The binder covers a largely helical face of the transcription-repair coupling factor from Chitinophagaceae, where small hydrophobic side chains lie among polar and charged ones.

Target sequence: MELKNSFVHHVYFWLKNPESKEDLQKLVEGLQVLSVVKEIKAFHIGKPAPTNREVIDSSYAVSWLNVFETEEDERIYQSHPLHLKFIADYSMLWQKVIVYDSLQF

Starting binder: GQGEEEFEEYYTFEELFETFKRVLRNIGFENFDEDELRKLVRKFLREARKYLKKKLASGEISEKSAEDAFYMMFADFFLKVIKKFKKKQQ

This is the structural model for those sequences.
Amino acid sequence: MELKNSFVHHVYFWLKNPESKEDLQKLVEGLQVLSVVKEIKAFHIGKPAPTNREVIDSSYAVSWLNVFETEEDERIYQSHPLHLKFIADYSMLWQKVIVYDSLQF
Amino acid sequence: GQGEEEFEEYYTFEELFETFKRVLRNIGFENFDEDELRKLVRKFLREARKYLKKKLASGEISEKSAEDAFYMMFADFFLKVIKKFKKKQQ
């Protein structure tokens, strides 16, 4: 099934303490709360899959995939009180974040 | 206006309960106690409404600030719900 009329917001997190199971659990729990934002059409919270090819970057700790119906919905998400609280409560856990935003062809 | 006293009309119990169910199922809690969740959500809405209605009536917060405060309380509450149901799944 193809995603139709979508804006995909995909975030990868690298932890300051990548061996800390506690920090990983905290980040995942924060994302679980964040996922209730109404504008999020679909989401996935993931870990690196057990795949190994030269083109695969499996160095991240958590993958946060979001599907929005429109770019406007993603902007509403970015300023949403739950998103602001997520950043305030959890941003000290990661050292690096990479974001890929994409539109459907 | 009188619209400010009905802050909780932006979110019905049914909307919140269905949202919690959807998220819990998406993160792997498919066999959680729906009656327990219902009780927790009702208690949360009652307490949040009481608190926010009091603060709005006193002028301590505006309607916009009340919405922000609601979401702060909601985030803390839902985190507690997730943790509670994770313990029961283990």
């Amino acid at each position: 099934m193809e995603l139709k009329n979508s804006f995909v917001h995909h975030v990868y997190f690298w932890l300051k303490n990548p061996e800390s199971k506690e920090d990983l659990q905290k980040l995942v729990e924060g994302l679980q709360v964040l996922s209730v934002v109404k504008e999020i059409k679909a989401f996935h919270i993931g870990k690196p899959a057990p795949t190994n090819r030269e083109v695969i970057d499996s160095s991240y700790a958590v993958s946060w995939l979001n599907v929005f119906e429109t770019e406007e919905d993603e902007r509403i998400y970015q300023s949403h009180p739950l998103h602001l609280k997520f950043i305030a409560d959890y941003s000290m856990l990661w050292q690096k974040v990479i974001v890929y935003d994409s539109l459907q062809f | 206006g009188q619209g400010e006293e009905e802050f909780e009309e932006y979110y019905t119990f049914e909307e919140l309960f269905e949202t919690f169910k959807r998220v819990l199922r998406n993160i792997g809690f498919e066999n959680f106690d729906e009656d327990e969740l219902r009780k927790l959500v009702r208690k949360f809405l009652r307490e949040a409404r009481k608190y926010l209605k009091k603060k709005l009536a006193s002028g301590e917060i505006s309607e916009k600030s009340a919405e922000d405060a609601f979401y702060m309380m909601f985030a803390d509450f839902f985190l507690k719900v997730i943790k509670k149901f994770k313990k029961k799944q283990q």

At the start, the binder's helix 1 lies against target Gln32, Val36 and Phe43, while its helix 3 reaches from target Glu29 and Val33 across to His80, Pro81, Leu82 and Lys85. All structures and binding effects here are computed predictions, not experimental findings. Each trial makes substitutions in the binder and is compared with the parent, the best design so far.

## Trial 1

What does Lys86Arg do in helix 3? It is predicted to improve binding and is carried forward. Arginine keeps lysine's salt bridge with target Glu29 and also meets Gln25, plausibly through its broader charged tip. Other contacts shift: binder Arg22 reaches target Phe43 and binder Asn26 hydrogen-bonds to Gln32, while binder Val23 and Phe78 leave Val36.

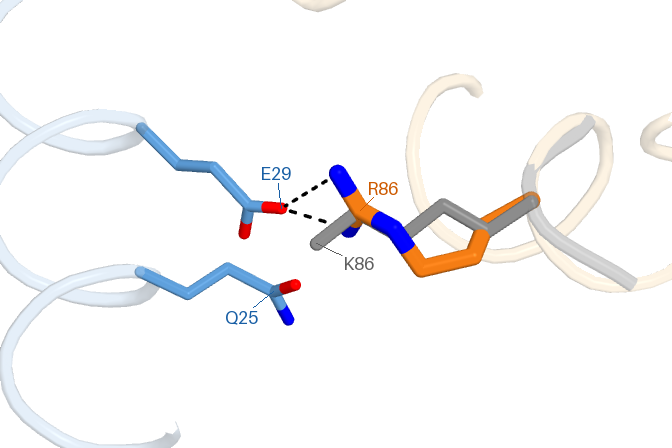
Lys86Arg near target Gln25 and Glu29, with the old binder laid onto the new pose; the old side chain is gray, the new one orange and target residues blue. Only one of the repeated predictions is pictured each time, with dashes for its possible hydrogen bonds; the text goes by what most predictions agree on, which may be fewer bonds.

## Trial 2

How does Val23His + Asp76Glu fare? The pair is predicted to impair binding severely, and the parent stays. Val23, in helix 1, rests against target Gln32, and Asp76, in helix 3, forms a salt bridge with target Lys85 near the like-charged Asp89. The variant cannot be placed reliably, so its contacts are unknown and either substitution could be responsible.

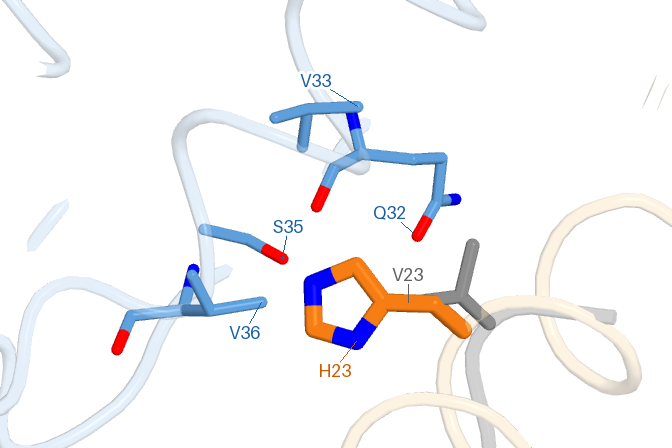
Val23His near target Gln32, Val33, Ser35 and Val36, with the variant laid onto the earlier design's pose.

## Trial 3

What follows from Tyr71Phe + Leu79Ile, both in helix 3? Predicted binding improves, and both are kept. Phenylalanine retains tyrosine's contacts with target His80, Pro81 and Leu82, suggesting that the hydroxyl is dispensable. Leu79 lay against target Val33, whereas isoleucine only grazes Glu29, Val33 and Tyr90. The contacts do not explain the gain.

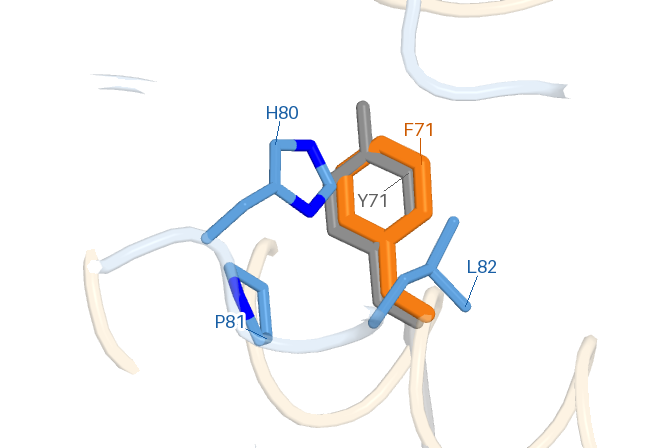
Tyr71Phe beside target His80, Pro81 and Leu82.

## Trial 4

What happens with Val23Phe + Ala75Trp? This is predicted to impair binding greatly and is dropped. Valine touched target Gln32, and Ala75, in helix 3, touched Lys85, but the variant has no dependable pose. Both replacements are much larger, so crowding at either site is a plausible cause.

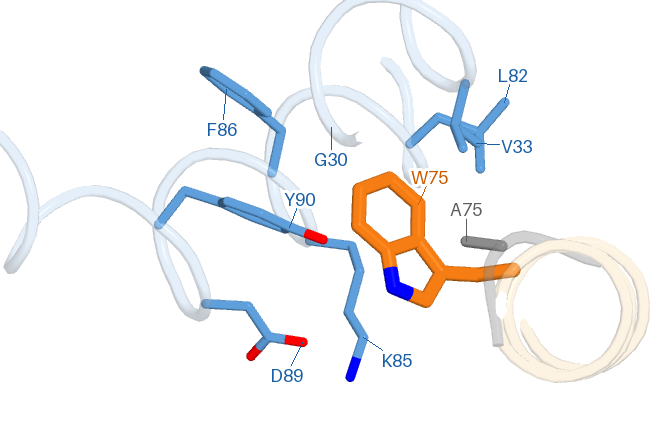
Ala75Trp among target Gly30, Val33, Leu82, Lys85, Phe86, Asp89 and Tyr90.

## Trial 5

What is the effect of Glu9Gly + Phe71Ala? Predicted binding is heavily impaired, so neither is kept. Binder loop position 9 has no steady target contact before or after. At 71, alanine still touches target Pro81 and Leu82 but loses His80. The missing ring is the likelier cause, though glycine could also loosen the loop.

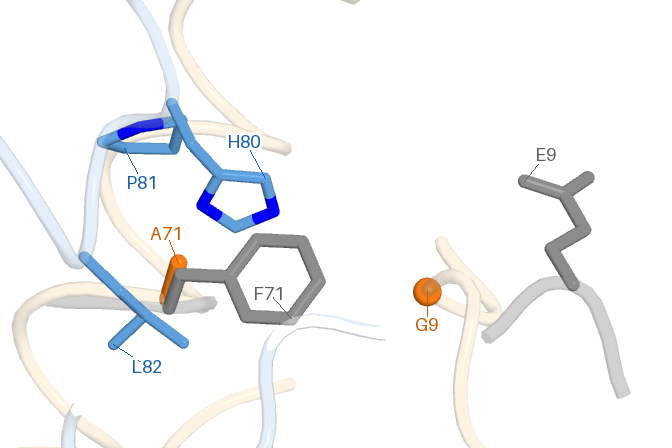
Phe71Ala with Glu9Gly, shown near target His80, Pro81 and Leu82.

## Trial 6

How does Tyr10Glu + Asp68Tyr compare? It is predicted to impair binding, leaving the parent in place. Binder loop position 10 loses its backbone hydrogen bond to target Lys38, while tyrosine at 68, in helix 3, touches Pro81 as aspartate did. New contacts of binder Phe78 with target Val36 and binder Ile79 with Glu29 apparently do not compensate.

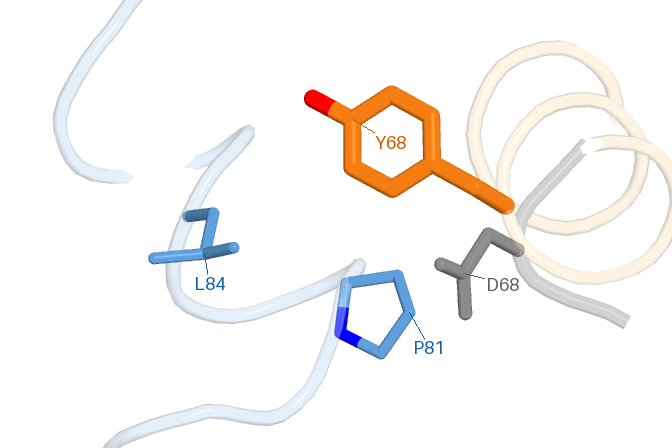
Asp68Tyr near target Pro81 and Leu84.

## Trial 7

What about Tyr10Gln + Phe71Trp? Predicted binding is essentially unchanged, and the parent stays. Position 10 again loses its backbone bond to target Lys38, while tryptophan covers His80, Pro81 and Leu82 as phenylalanine did. This patch seems to accept various aromatic rings, although opposing effects could be cancelling.

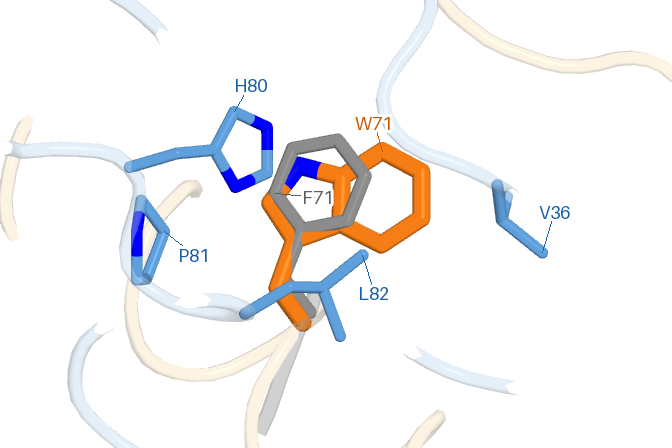
Phe71Trp near target Val36, His80, Pro81 and Leu82.

## Trial 8

What does Thr19Asn do in helix 1? It is predicted to improve binding and joins the parent. Both side chains lie against target Val36, so the contacts leave the gain unexplained. Asparagine's amide may suit this spot, close to target Ser35 and exposed backbone.

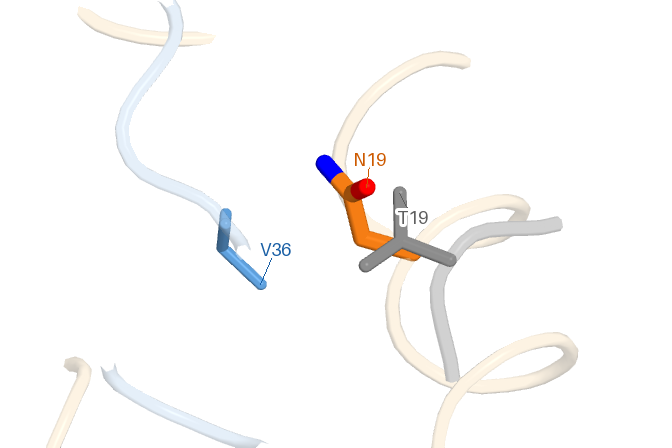
Thr19Asn beside target Val36.

## Trial 9

How does Val23Ile + Met72Asn turn out? The pair is predicted to improve binding and is carried forward. Isoleucine keeps valine's contact with target Gln32, and its extra carbon may fill the space better. In helix 3, Met72 lay against target Pro81 and Lys85, which asparagine only brushes, and binder Asp68 also leaves Pro81. Neither substitution can be credited separately.

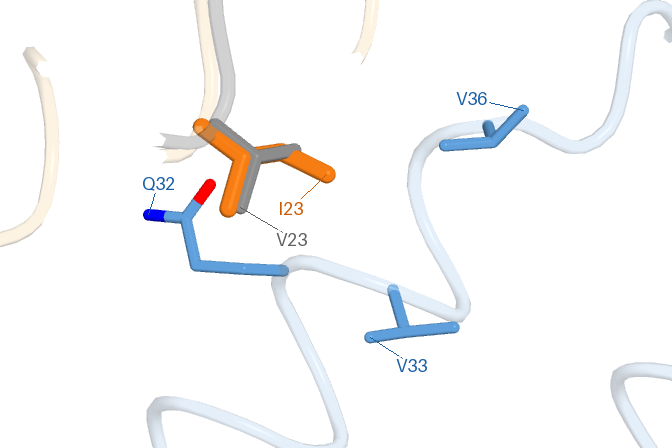
Val23Ile near target Gln32, Val33 and Val36.

## Trial 10

What comes of Tyr11Met + Phe78Leu? Predicted binding stays about level, and neither is adopted. Binder loop residue Tyr11 lay against target Val36 and Lys38 and hydrogen-bonded to their backbone; methionine merely skims Val36, and binder Tyr10 loses its bond to Lys38. In helix 3, Leu78 keeps target Val33 but loses Val36. Gains by binder Asp68, Asn72 and Ile79, on target Pro81, Lys85 and Val33 respectively, may offset these losses.

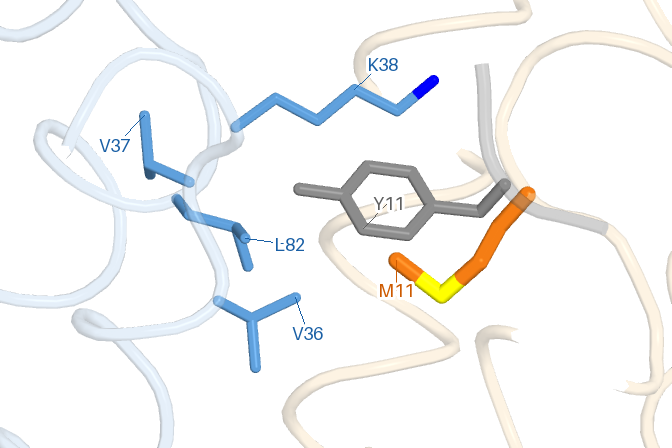
Tyr11Met near target Val36, Val37, Lys38 and Leu82.

## Trial 11

What does Ala75Gly change? It is predicted to impair binding, so alanine stays. Alanine's methyl group rests against target Lys85, whereas glycine makes only faint contact with Val33, Leu82 and Lys85. Removing the methyl probably leaves a gap and may also destabilize helix 3.

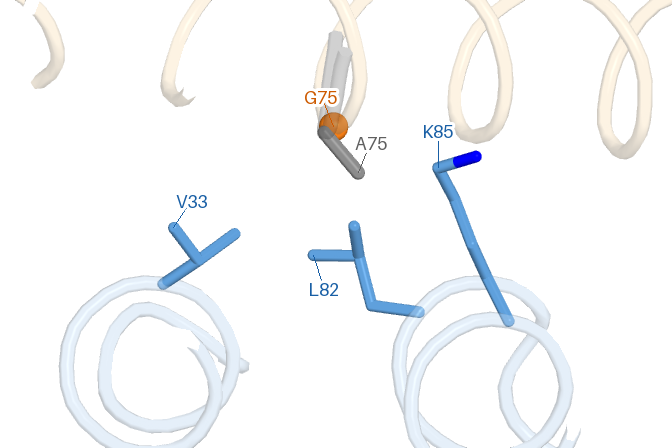
Ala75Gly near target Val33, Leu82 and Lys85.

## Trial 12

How does Ile23Thr + Arg86Gln perform? Predicted binding is sharply impaired, and both are discarded. Threonine keeps the contact with target Gln32 and adds a hydrogen bond to Ser35, but neutral glutamine loses the salt bridge with Glu29. Binder Asn26 leaves Gln32, and binder Asn19 and Arg22 form bonds to target backbone, Arg22 giving up its earlier bond to Ser35. The new hydrogen bonds seem a poor trade, though the blame cannot be divided.

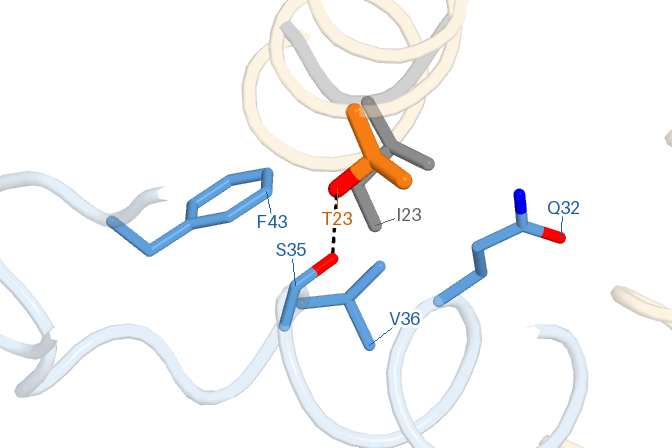
Ile23Thr near target Gln32, Ser35, Val36 and Phe43, with the old binder laid onto the new pose.

## Trial 13

What results from Arg22His + Phe78Leu? The combination is predicted to impair binding badly and is not kept. In helix 1, Arg22 hydrogen-bonds to target Ser35 and lies against Phe43; the shorter histidine retains only Phe43, and binder Asn26 loses Gln32. Leu78 here keeps target Val33 and Val36, and binder Ile79 gains Glu29 and Val33, so the visible damage is in helix 1.

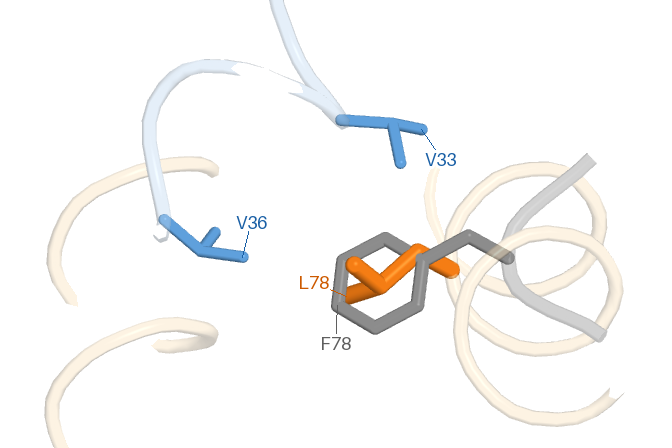
Phe78Leu beside target Val33 and Val36.

## Trial 14

What does Phe78Leu do alone? It is predicted to impair binding, and phenylalanine stays. Leucine holds target Val33 but loses Val36, despite gains by binder Asn72 on Lys85 and binder Ile79 on Val33. The larger ring probably covers the valines better. The drop is smaller than in trial 13, implicating Arg22His there. It also implies that Tyr11Met offset the cost in trial 10, for reasons the contacts do not show.

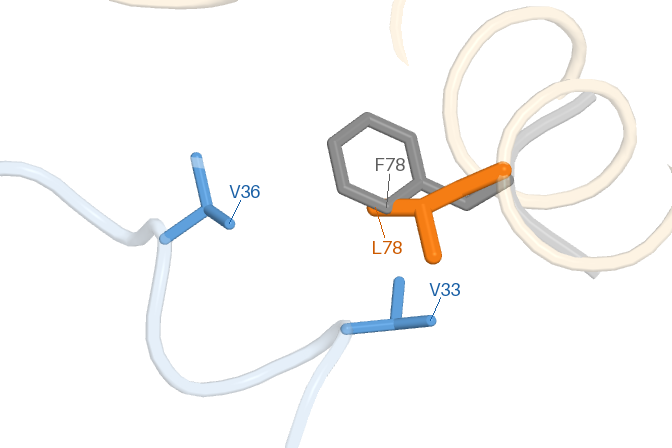
Phe78Leu on its own, with target Val33 and Val36.

## Trial 15

Where does Phe74Leu + Ile79Tyr lead? This helix 3 pair is predicted to impair binding and is set aside. Phe74 lay against target Val36 and Leu82, while leucine has no steady target contact. Ile79 grazed target Glu29, Val33 and Tyr90; tyrosine grazes only Tyr90. Binder Ile27 gains Glu29. This trial alone cannot assign the loss.

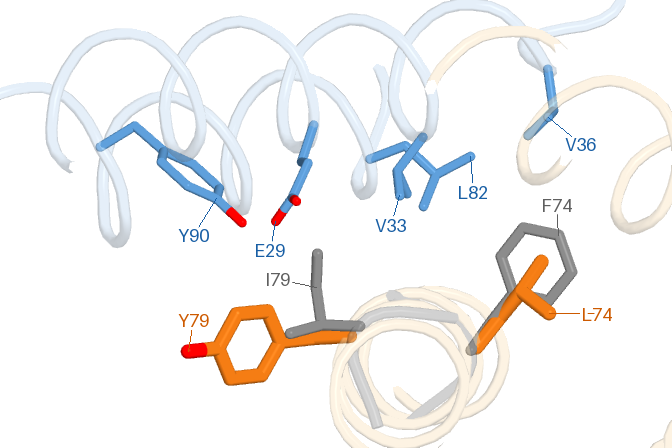
Ile79Tyr and Phe74Leu near target Glu29, Val33, Val36, Leu82 and Tyr90.

## Trial 16

What is the outcome of Phe29Ile + Phe74Leu? It is predicted to improve binding, and both are carried forward. Binder loop position 29 has no steady target contact either way, and Leu74 again gives up target Val36 and Leu82. The contacts offer no explanation, though the binder's own packing may change. Leu74 can evidently be tolerated, which casts suspicion on Ile79Tyr in trial 15.

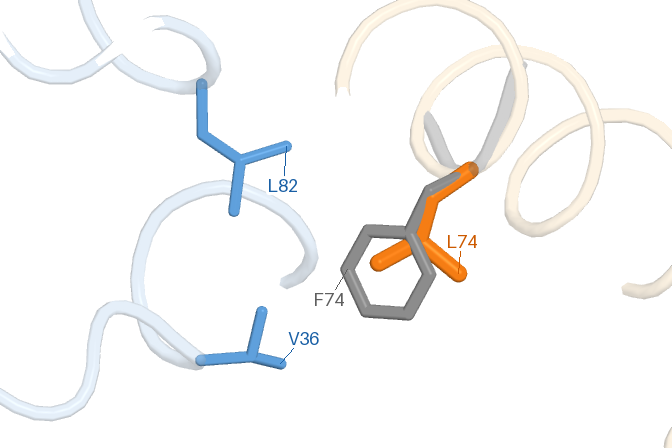
Phe74Leu near target Val36 and Leu82.

## Trial 17

What does Ile82Thr do in helix 3? Predicted binding is impaired, so isoleucine remains. Binder Ile82 rests against target Glu29, while the smaller, more polar threonine makes no steady contact. Glutamate has a hydrocarbon stem beneath its charge, which isoleucine probably covers better.

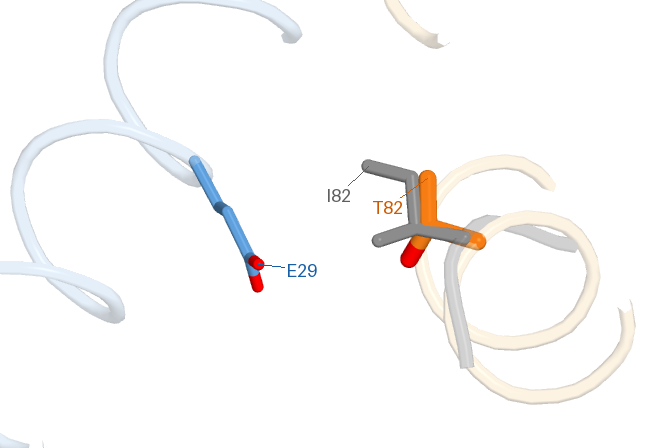
Ile82Thr beside target Glu29.

## Trial 18

How does Arg22Leu + Phe71Thr fare? It is predicted to impair binding drastically, and the parent stands. The variant has no trustworthy pose. It removes both the arginine that engaged target Ser35 and Phe43 and the ring that covered His80, Pro81 and Leu82. Earlier trials suggest that either loss could be costly.

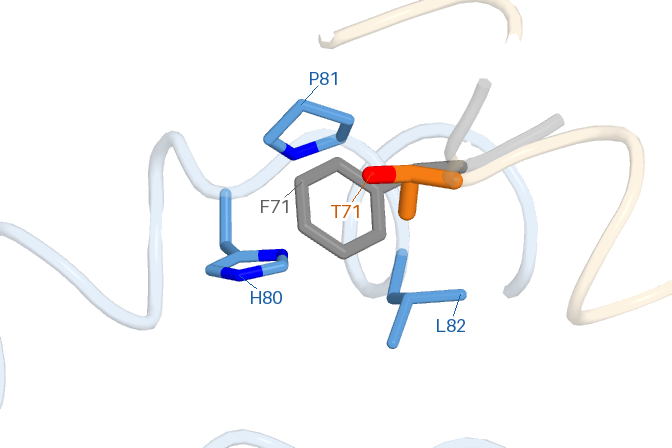
Phe71Thr near target His80, Pro81 and Leu82.

## What this target wants

The best design comes from trial 16 and carries Thr19Asn + Val23Ile + Phe29Ile + Tyr71Phe + Met72Asn + Phe74Leu + Leu79Ile + Lys86Arg. It is predicted to bind far better than the start, with a confidently modelled interface.

Final binder: GQGEEEFEEYYTFEELFENFKRILRNIGIENFDEDELRKLVRKFLREARKYLKKKLASGEISEKSAEDAFFNMLADFFIKVIKKFRKKQQ

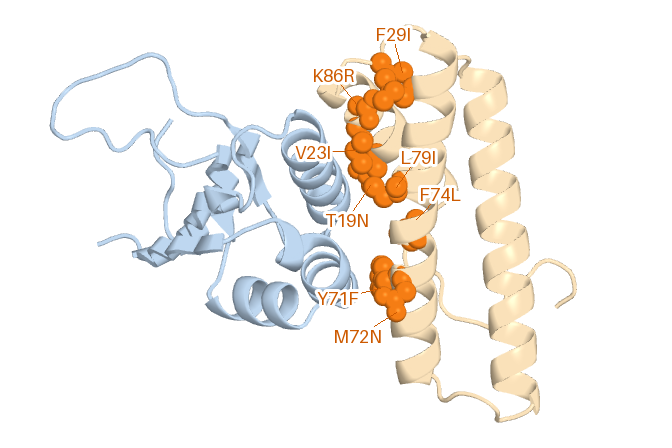
The final complex, with the target pale blue, the binder pale orange and side chains that differ from the start as orange spheres.

In binder helix 3, the predictions favor an aromatic ring at 71 for target His80, Pro81 and Leu82, and phenylalanine at 78 for Val33 and Val36. They favor alanine at 75 against target Lys85, with the binder's Asp76 salt bridge alongside. Target Glu29 is best served by hydrophobic isoleucine at binder position 82 and positively charged arginine at 86.

In binder helix 1, they favor asparagine at 19 by target Val36, arginine at 22 for Ser35 and Phe43, and a medium aliphatic side chain at 23 against Gln32, which binder Asn26 also hydrogen-bonds. Binder Tyr10, Tyr11 and Glu15 engage target Lys38, although the tyrosines can be replaced in some combinations without a net predicted cost.

The predictions argue most directly against glycine at binder position 75, leucine at 78, threonine at 82 and histidine at 22. On evidence from paired substitutions only, they also discourage small residues at 71, rings or threonine at 23, bulky residues at 75 or 79, and loss of the positive charge at 86.